# Study Guide: A Nanobody Against a STAS Domain-Containing Protein from Bacillaceae

Target, STAS domain-containing protein: MIYSFGEKEKERLILNPTIKINQFDGNQLFVIEGKLSYGRTQSIKEVLIEAIDHESPAYVFDLTELKAIDSTGMGLFVTFLKYIENEKQVHLIIQKGFIKELFHIAKLDQLFIISENIEDCKGESG
Starting nanobody, the first running best: QVQLVESGGGLVQAGDSLRLSCAASGRTSSIKAMGWFRQAPGKERERVASISLSTGSTDYADSVKGRFTISRDNAKRTLYLQMNTLKPEDTAVYYCAAGVAANLEYWGQGTQVTVSS

Co-folded model of the target and the binder:
Amino acid sequence: MIYSFGEKEKERLILNPTIKINQFDGNQLFVIEGKLSYGRTQSIKEVLIEAIDHESPAYVFDLTELKAIDSTGMGLFVTFLKYIENEKQVHLIIQKGFIKELFHIAKLDQLFIISENIEDCKGESG
Amino acid sequence: QVQLVESGGGLVQAGDSLRLSCAASGRTSSIKAMGWFRQAPGKERERVASISLSTGSTDYADSVKGRFTISRDNAKRTLYLQMNTLKPEDTAVYYCAAGVAANLEYWGQGTQVTVSS
């Protein structure tokens, strides 16, 4: 398998979810691109769970580049909670729009801290 | 898990050279490719250069060919980007990235490069 970041093939593969792992303010950051829908969510579930940094004080999911999601995809985040300590917060960064409304309708704002800007996870940003 | 930390950015004049470094740690044996990306304010992130760890093959964006060179020191787990003849349009945050699987990439936090005219 040849990896070539930024190619046209990668843009067409954006229909399949990609997880980009980074750090933000000392917390593990997962940036998810593409579609989190039935048939696509299973392929990244194991990858996501194995990538958990259990030393992270909290977790941040940046969903601002997510193209589509359904109930199976939203269920992935509930599943994630089963693999971390109960006291750790999980932040979801979701811009205003249809996807944010889906999370609200599913009442996932009761389980996650949902914000529109990643800077809101710092607590003190200008 | 893989961690990437960039360094070497800064403020320089047009025509200057700068070398960026990316230190990789953790399960680095799982890395199959590495690359440098950049993003200027208000613009989409773009690939600058990449290298396959299996073949050593390199690739460059047209805008940097002949000026930038990607290289790797396997013993020190460090990726480099030598940037010569810098232009104001090279101003951006530069990111190191490592591909581990088709749908799994690790990214650094970025280092700012600013080129004044």
């Amino acid at each position: 398998m040849i990896y070539s970041f930024g190619e046209k093939e990668k843009e067409r593969l954006i229909l399949n979810p990609t997880i980009k792992i980074n750090q933000f303010d000392g917390n593990q950051l997962f940036v998810i691109e593409g579609k989190l829908s039935y048939g696509r969510t299973q392929s990244i579930k194991e990858v996501l769970i194995e990538a958990i940094d259990h030393e992270s004080p909290a977790y941040v999911f940046d969903l601002t580049e997510l193209k589509a999601i359904d109930s199976t995809g939203m269920g992935l985040f509930v599943t994630f909670l089963k693999y971390i300590e109960n006291e750790k917060q999980v932040h979801l960064i979701i811009q205003k729009g249809f996807i944010k409304e889906l999370f609200h309708i599913a009442k996932l704002d009761q389980l996650f801290i949902i914000s529109e800007n990643i800077e809101d996870c710092k607590g003190e940003s200008g | 898990q893989v961690q990437l930390v960039e360094s070497g950015g800064g403020l320089v004049q047009a025509g200057d050279s700068l070398r960026l470094s990316c230190a990789a740690s953790g399960r680095t044996s799982s890395i199959k490719a590495m690359g440098w990306f950049r993003q200027a304010p208000g613009k989409e992130r773009e690939r600058v250069a990449s290298i396959s760890l299996s073949t050593g093959s390199t690739d460059y964006a047209d805008s940097v060919k002949g000026r930038f060179t990607i290289s790797r020191d396997n013993a020190k787990r460090t990726l480099y980007l030598q940037m010569n003849t810098l232009k104001p349009e090279d101003t951006a945050v530069y990111y190191c990235a490592a591909g581990v699987a088709a749908n799994l990439e690790y990214w650094g936090q970025g280092t700012q490069v600013t080129v004044s005219s």

No laboratory measurement stands behind anything below: the structures and the binding outcomes alike are computed predictions.

## The CDR3 loop

Which direction does predicted binding move with G99R and L104V, two swaps in CDR3? Nowhere; it stays flat, and the starting design remains the running best. Gly99 only grazes the target's Phe5, while Arg99 rests against it but lies near the target's Arg12, a like charge. Leu104 covers the target's Ile19, Ile21 and Val47; Val104 keeps only Val47. The pose also shifts: Ala33 loses the target's Tyr3, while Asn103 and Gln109 gain hydrogen bonds. Gains and losses may simply cancel.

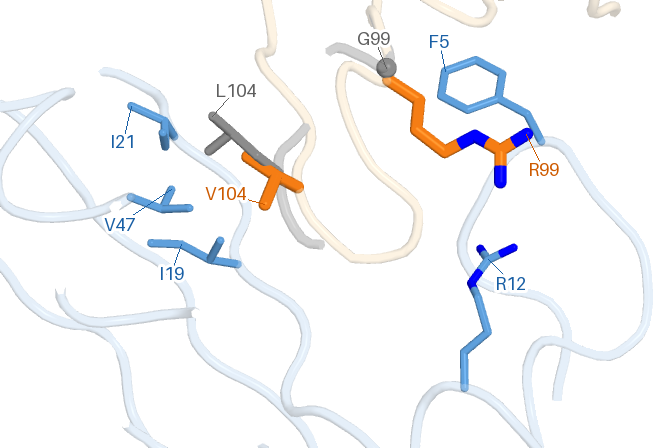
Close-up of G99R and L104V with the target's Phe5, Arg12, Ile19, Ile21 and Val47; the old side chains are gray, the new ones orange and the target's residues blue. Throughout, dashed lines are the polar contacts of just the one model drawn; the discussion ignores those that don't recur across predictions.

Is predicted binding gained or reduced with A102P, a CDR3 swap on the starting design? Reduced, by a large margin, so the swap is dropped. Ala102 makes only slight contact with the target's Tyr3, so little is lost there directly. The model gives no dependable pose for Pro102, and the contacts leave the drop unexplained. One possibility is that proline's stiffness doesn't suit the loop as it stands here.

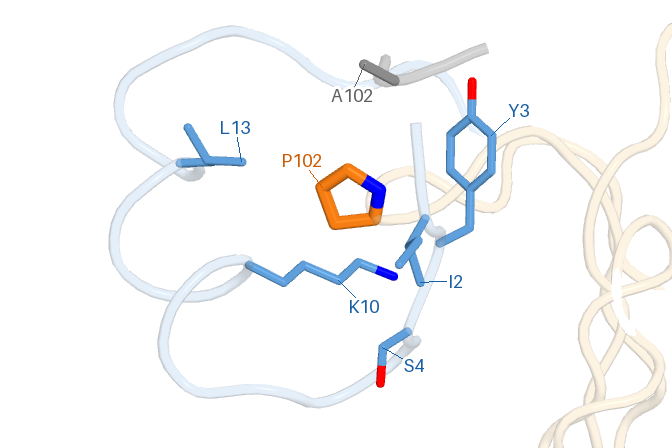
Close-up of A102P, laid onto the earlier design's pose, with the target's Ile2, Tyr3, Ser4, Lys10 and Leu13.

Say we engineer N103G into the starting design's CDR3. Gain, loss, or no real change in predicted binding? Loss, and a large one; Asn103 stays. Its contact is a backbone-to-backbone hydrogen bond with the target's Ile19, which glycine could in principle also make, so the contacts alone don't account for the result. Glycine's extra flexibility may unsettle this version of the loop, and the variant's pose is too uncertain to check.

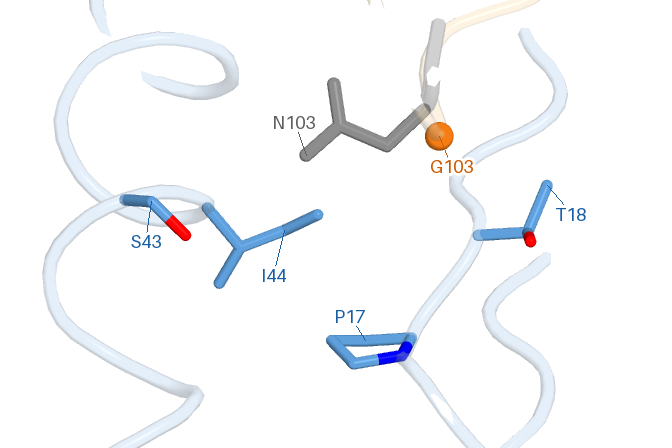
Close-up of N103G with the target's Pro17, Thr18, Ser43 and Ile44.

Which direction does predicted binding move with L104M, again in CDR3? Downward, steeply, and the starting design is kept. Leu104 lies against the target's Ile19, Ile21 and Val47, a greasy patch. Methionine is greasy too, so polarity is not the issue; its longer side chain may fit less well. That is a guess, since the model can't place Met104 reliably.

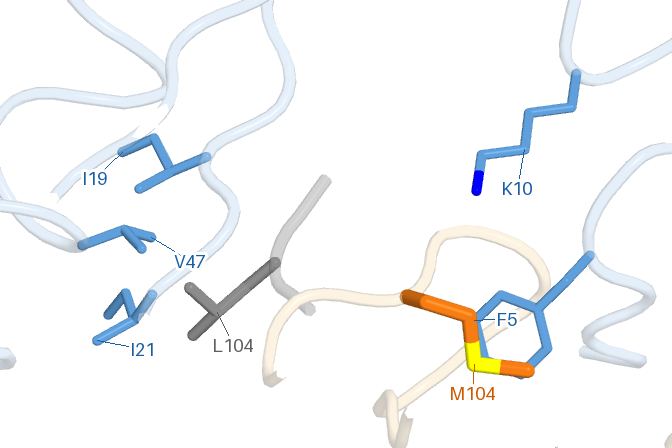
Close-up of L104M, laid onto the earlier design's pose, with the target's Phe5, Lys10, Ile19, Ile21 and Val47.

## CDR1 and CDR2 beside CDR3

Is predicted binding gained or reduced with K32M in CDR1, S50D in CDR2 and Y106A in CDR3, made together? Reduced, severely, and none is kept. Lys32 lightly touches the target's Tyr3, Ser50 lightly touches its Phe5, and Tyr106 covers its Ile21. Alanine has no ring to cover that isoleucine, which may contribute, but the three swaps can't be separated and the new pose is unreliable.

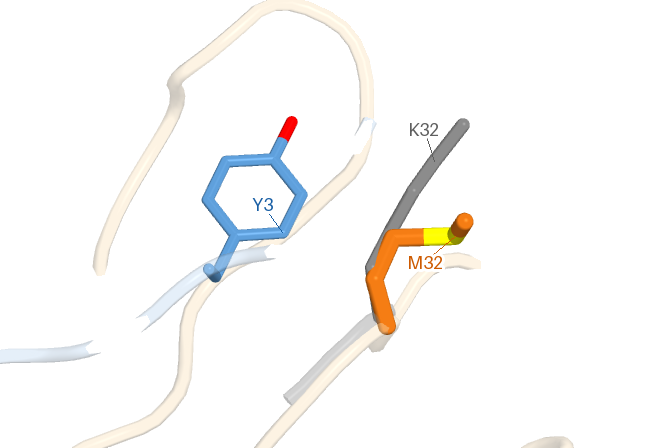
Close-up of K32M, laid onto the earlier design's pose, with the target's Tyr3.

Say we engineer G35L in CDR1 with N103I and E105D in CDR3. Gain, loss, or no real change in predicted binding? Loss, again large, and the starting design stands. Gly35 sits at the edge of the target's Phe5. Asn103 pairs backbone to backbone with the target's Ile19, and Glu105 does so with Ile19 and Ile21 while lying against Phe5 and Lys20. Asp105 keeps the charge on a shorter side chain, which may reach less far. No trustworthy pose shows which swap matters most.

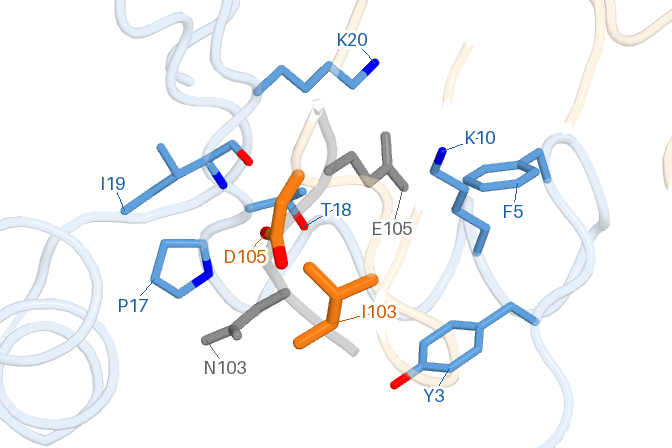
Close-up of N103I and E105D, laid onto the earlier design's pose, with the target's Tyr3, Phe5, Lys10, Pro17, Thr18, Ile19 and Lys20.

## Charge and aromatic contacts in CDR3

Which direction does predicted binding move with G99R, this time alone? Upward, and Arg99 is carried forward in the new running best. Gly99 offers the target's Phe5 almost nothing; Arg99 lies against that ring and forms a salt bridge with the target's Glu9. Attraction between opposite charges probably helps. When this arginine came with L104V, it was modelled near the target's Arg12 instead.

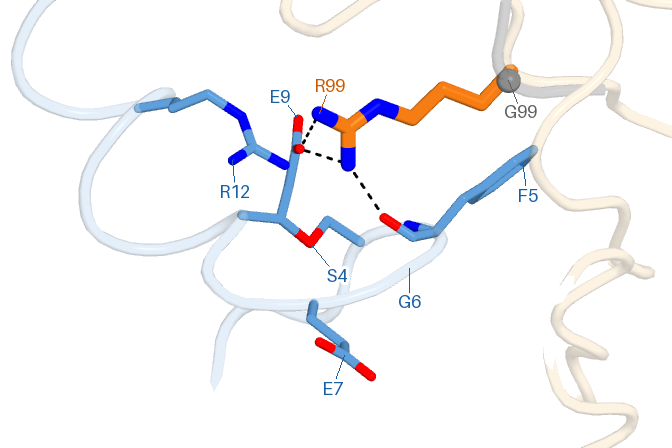
Close-up of G99R with the target's Ser4, Phe5, Gly6, Glu7, Glu9 and Arg12.

Is predicted binding gained or reduced with Y106R in CDR3, added to the Arg99 design? Reduced, by a wide margin, so Tyr106 stays. Its aromatic side chain rests on the target's Ile21. Arginine puts a positive charge beside that greasy residue, a likely poor match, though the variant has no reliable modelled pose to confirm it.

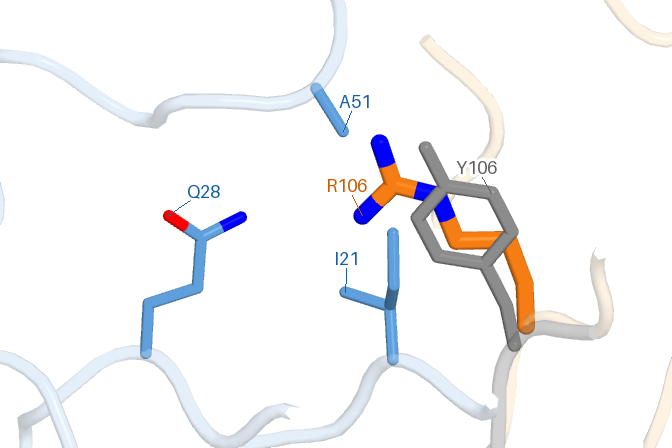
Close-up of Y106R with the target's Ile21, Gln28 and Ala51.

Say we engineer R99K and E105L into CDR3 of the running best. Gain, loss, or no real change in predicted binding? Loss, a large one, and both swaps are dropped. Arg99 holds the target's Phe5 and Glu9. Glu105 sits uneasily near Glu9, a like charge, but also lies against the target's Lys20 and pairs through its backbone with Ile19 and Ile21. Leucine has no charge to offer Lys20, which may hurt. The two swaps come together, and their pose is unclear.

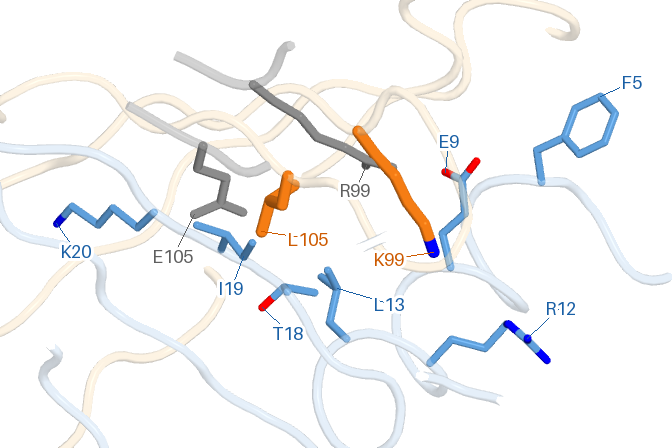
Close-up of R99K and E105L with the target's Phe5, Glu9, Arg12, Leu13, Thr18, Ile19 and Lys20.

## The turn of CDR3 and its surroundings

Which direction does predicted binding move with A102P and L104A, paired in CDR3? Upward, and both join Arg99 in the new running best. Ala102 has no steady contact; Pro102 reaches the target's Ile2 and Tyr3, and its backbone hydrogen-bonds to Arg12. Leu104 gives up the target's Ile19 and Ile21, as Ala104 keeps only Val47. Glu105 gains a salt bridge with Arg12, and Gln1 trades a hydrogen bond to Ile52's backbone for contact with Ala51. A102P failed alone on the starting design, so its value seems to depend on its surroundings; the smaller Ala104 may make room for it.

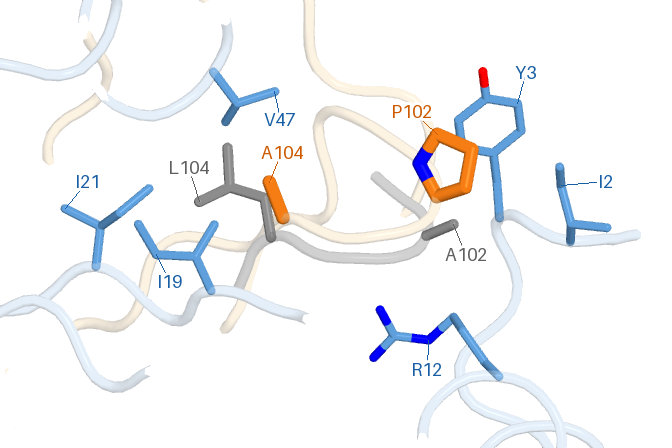
Close-up of A102P and L104A with the target's Ile2, Tyr3, Arg12, Ile19, Ile21 and Val47.

Is predicted binding gained or reduced with S30I in CDR1, T55S in CDR2 and N103G in CDR3, as a set? Gained, and all three are carried forward. Positions 30 and 55 have no steady target contact before or after. Asn103 touches the target's Thr18 and hydrogen-bonds to its Ser43; Gly103 gives these up but keeps the backbone pairing with Ile19. Elsewhere, Arg27 meets the target's Glu50, Glu105 meets Phe5, and Tyr106 meets Ala51. Arg99 is no longer crowded by the target's Arg12, nor Glu105 by Glu9, and that relief of like charges may help. No single swap can take the credit, and N103G alone failed earlier in a different background.

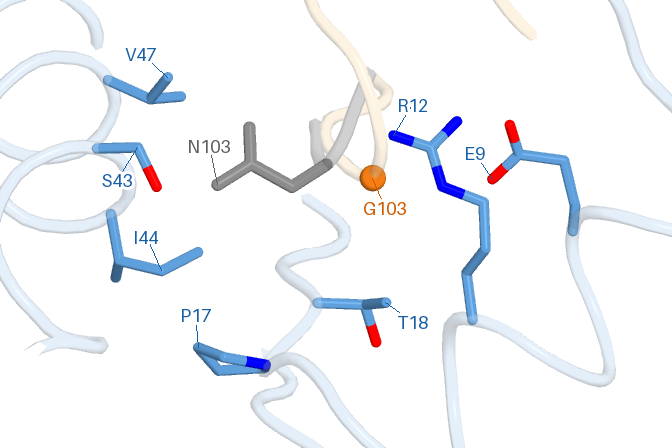
Close-up of N103G with the target's Glu9, Arg12, Pro17, Thr18, Ser43, Ile44 and Val47.

## CDR3 against the greasy patch and the charged edge

Say we engineer S50D in CDR2 with A104D and Y106K in CDR3. Gain, loss, or no real change in predicted binding? Loss, and a large one; the running best is unchanged. Ser50 lies against the target's Phe5, Ala104 against Val47, and Tyr106 against Ile21 and Ala51. All three swaps bring charge to greasy neighbours, a plausible reason for the drop, although the pose is unreliable and the swaps can't be told apart.

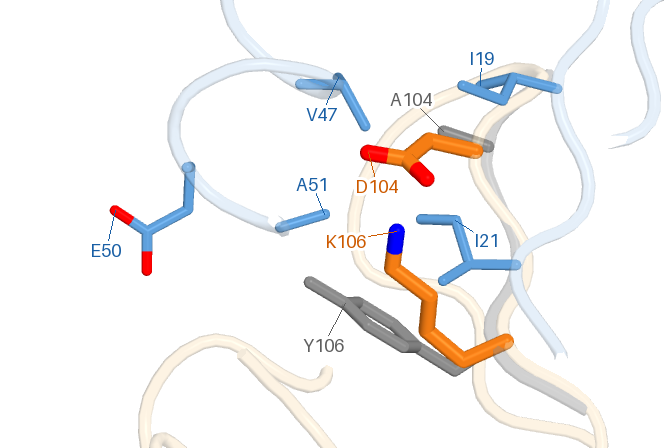
Close-up of A104D and Y106K, laid onto the earlier design's pose, with the target's Ile19, Ile21, Val47, Glu50 and Ala51.

Which direction does predicted binding move with R99Y, V100I and A101E, three neighbours in CDR3? Downward, far, and none is kept. Arg99 now touches the target's Tyr3 and Phe5, hydrogen-bonds through its side chain to Ser4's backbone, and bridges to Glu9. Val100 and Ala101 have only marginal contacts. Tyrosine can stack but has no positive charge for Glu9, a probable cost, though the set has no dependable pose.

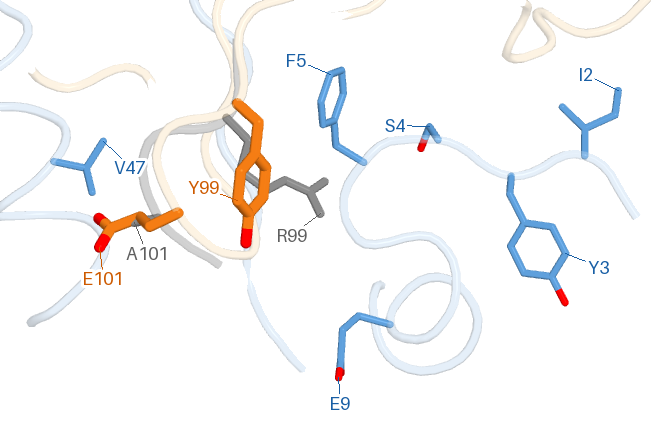
Close-up of R99Y and A101E with the target's Ile2, Tyr3, Ser4, Phe5, Glu9 and Val47.

Is predicted binding gained or reduced with A98S, P102A and G103P in CDR3? Reduced, heavily, so the running best holds. Ala98 just meets the target's Phe5, Pro102 covers Ile2 and Tyr3, and Gly103 pairs with Ile19 through its backbone. Proline is generally poor at backbone pairing, so G103P may be costly; P102A also removes a contact surface. The model can't settle the pose or separate the swaps.

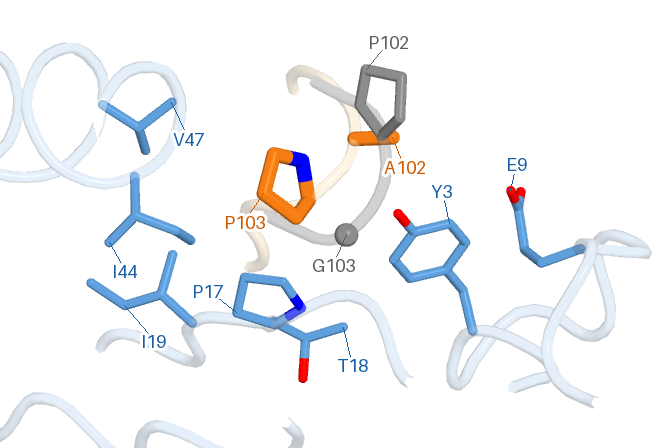
Close-up of P102A and G103P with the target's Tyr3, Glu9, Pro17, Thr18, Ile19, Ile44 and Val47.

Say we engineer A98I, G103Y and A104W into CDR3. Gain, loss, or no real change in predicted binding? Loss, another large one, and all three are dropped. The residues replaced are small: Ala98 skirts the target's Phe5, Gly103 pairs with Ile19, and Ala104 sits on Val47. Each replacement is much bulkier, so crowding is a reasonable suspicion, but no reliable pose tests it.

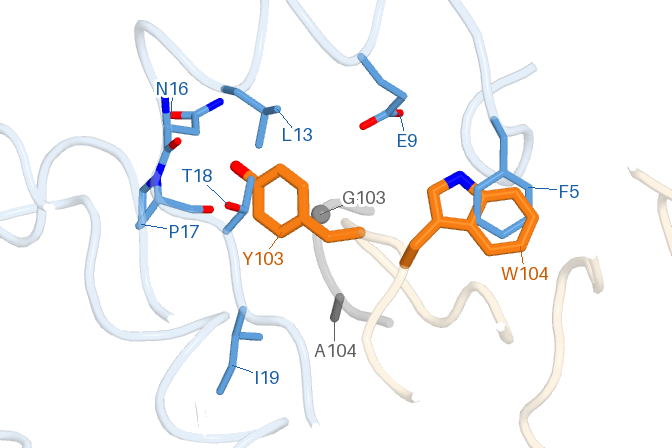
Close-up of G103Y and A104W, laid onto the earlier design's pose, with the target's Phe5, Glu9, Leu13, Asn16, Pro17, Thr18 and Ile19.

Which direction does predicted binding move with R99P and G103N in CDR3? Downward, plainly but less drastically than in the trial before, and the running best stays. Pro99 keeps the target's Phe5 but loses Tyr3, Ser4 and Glu9. Asn103 keeps the pairing with Ile19 and adds Thr18 and a hydrogen bond to Pro17's backbone. Away from the swaps, Gln1 loses Ala51 and Arg27 loses Glu50. Losing the charge at 99 probably outweighs what Asn103 adds.

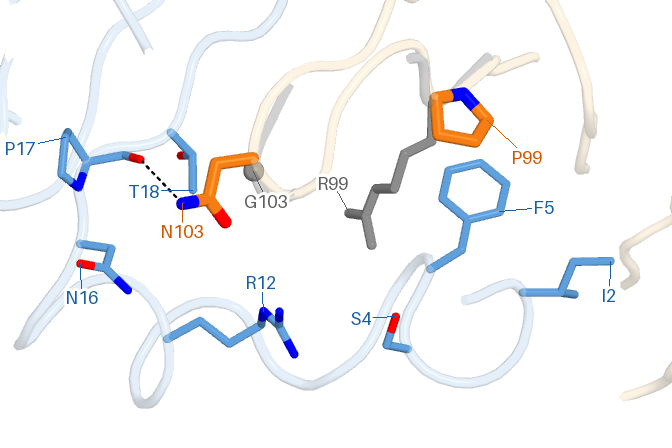
Close-up of R99P and G103N with the target's Ile2, Ser4, Phe5, Arg12, Asn16, Pro17 and Thr18.

Is predicted binding gained or reduced with R99W, P102F and Y106I in CDR3? Reduced, by a large margin, and none is kept. Arg99 holds Tyr3, Phe5, Ser4 and Glu9 on the target, Pro102 holds Ile2 and Tyr3, and Tyr106 holds Ile21 and Ala51. Tryptophan is aromatic but cannot form the salt bridge with Glu9, which may matter. The swaps aren't separable, and their pose is uncertain.

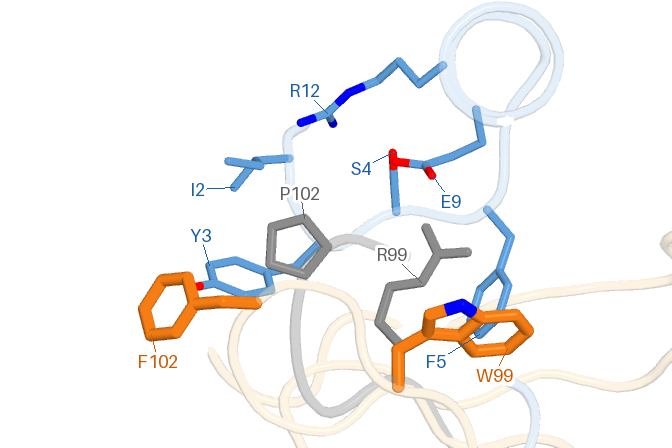
Close-up of R99W and P102F, laid onto the earlier design's pose, with the target's Ile2, Tyr3, Ser4, Phe5, Glu9 and Arg12.

## The whole interface

The overall best is the design carrying S30I, T55S, G99R, A102P, N103G and L104A. It is predicted to bind far better than the start, with moderate confidence in its modelled interface.

Final nanobody: QVQLVESGGGLVQAGDSLRLSCAASGRTSIIKAMGWFRQAPGKERERVASISLSSGSTDYADSVKGRFTISRDNAKRTLYLQMNTLKPEDTAVYYCAARVAPGAEYWGQGTQVTVSS

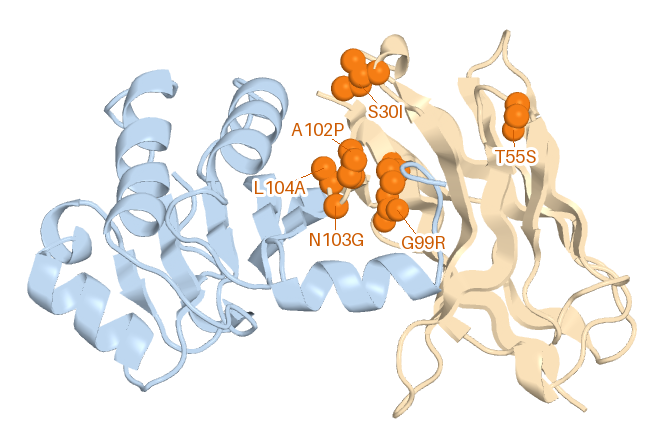
The whole final complex, with the target pale blue, the binder pale orange and the side chains that differ from the start as orange spheres.

What does this target want from a binder? The predictions favor arginine at 99, the one gain isolated to a single swap: it suits the target's Phe5 and Glu9. Lysine, tyrosine, proline and tryptophan there all appear in losing trials, though never alone.

At 104, facing Val47, they favor a small, greasy side chain. Alanine sits in the best design, methionine alone is costly, and aspartate and tryptophan appear only in losing sets. Proline at 102 and glycine at 103 look useful in the final background, yet each fails alone in the starting one, so they are best judged together with their neighbours. Whatever sits at 103 should preserve the backbone pairing with Ile19.

Tyrosine at 106 suits Ile21 and Ala51; arginine alone is costly there, and alanine, lysine and isoleucine fall in losing groups. Glutamate at 105 also looks worth keeping, as both sets that replace it lose. Phe37, Arg47 and Trp107 support the modelled interface too, but no trial tests them. The main things to avoid are charge against the greasy patch, bulk at 103 and 104, and losing the positive charge opposite Glu9.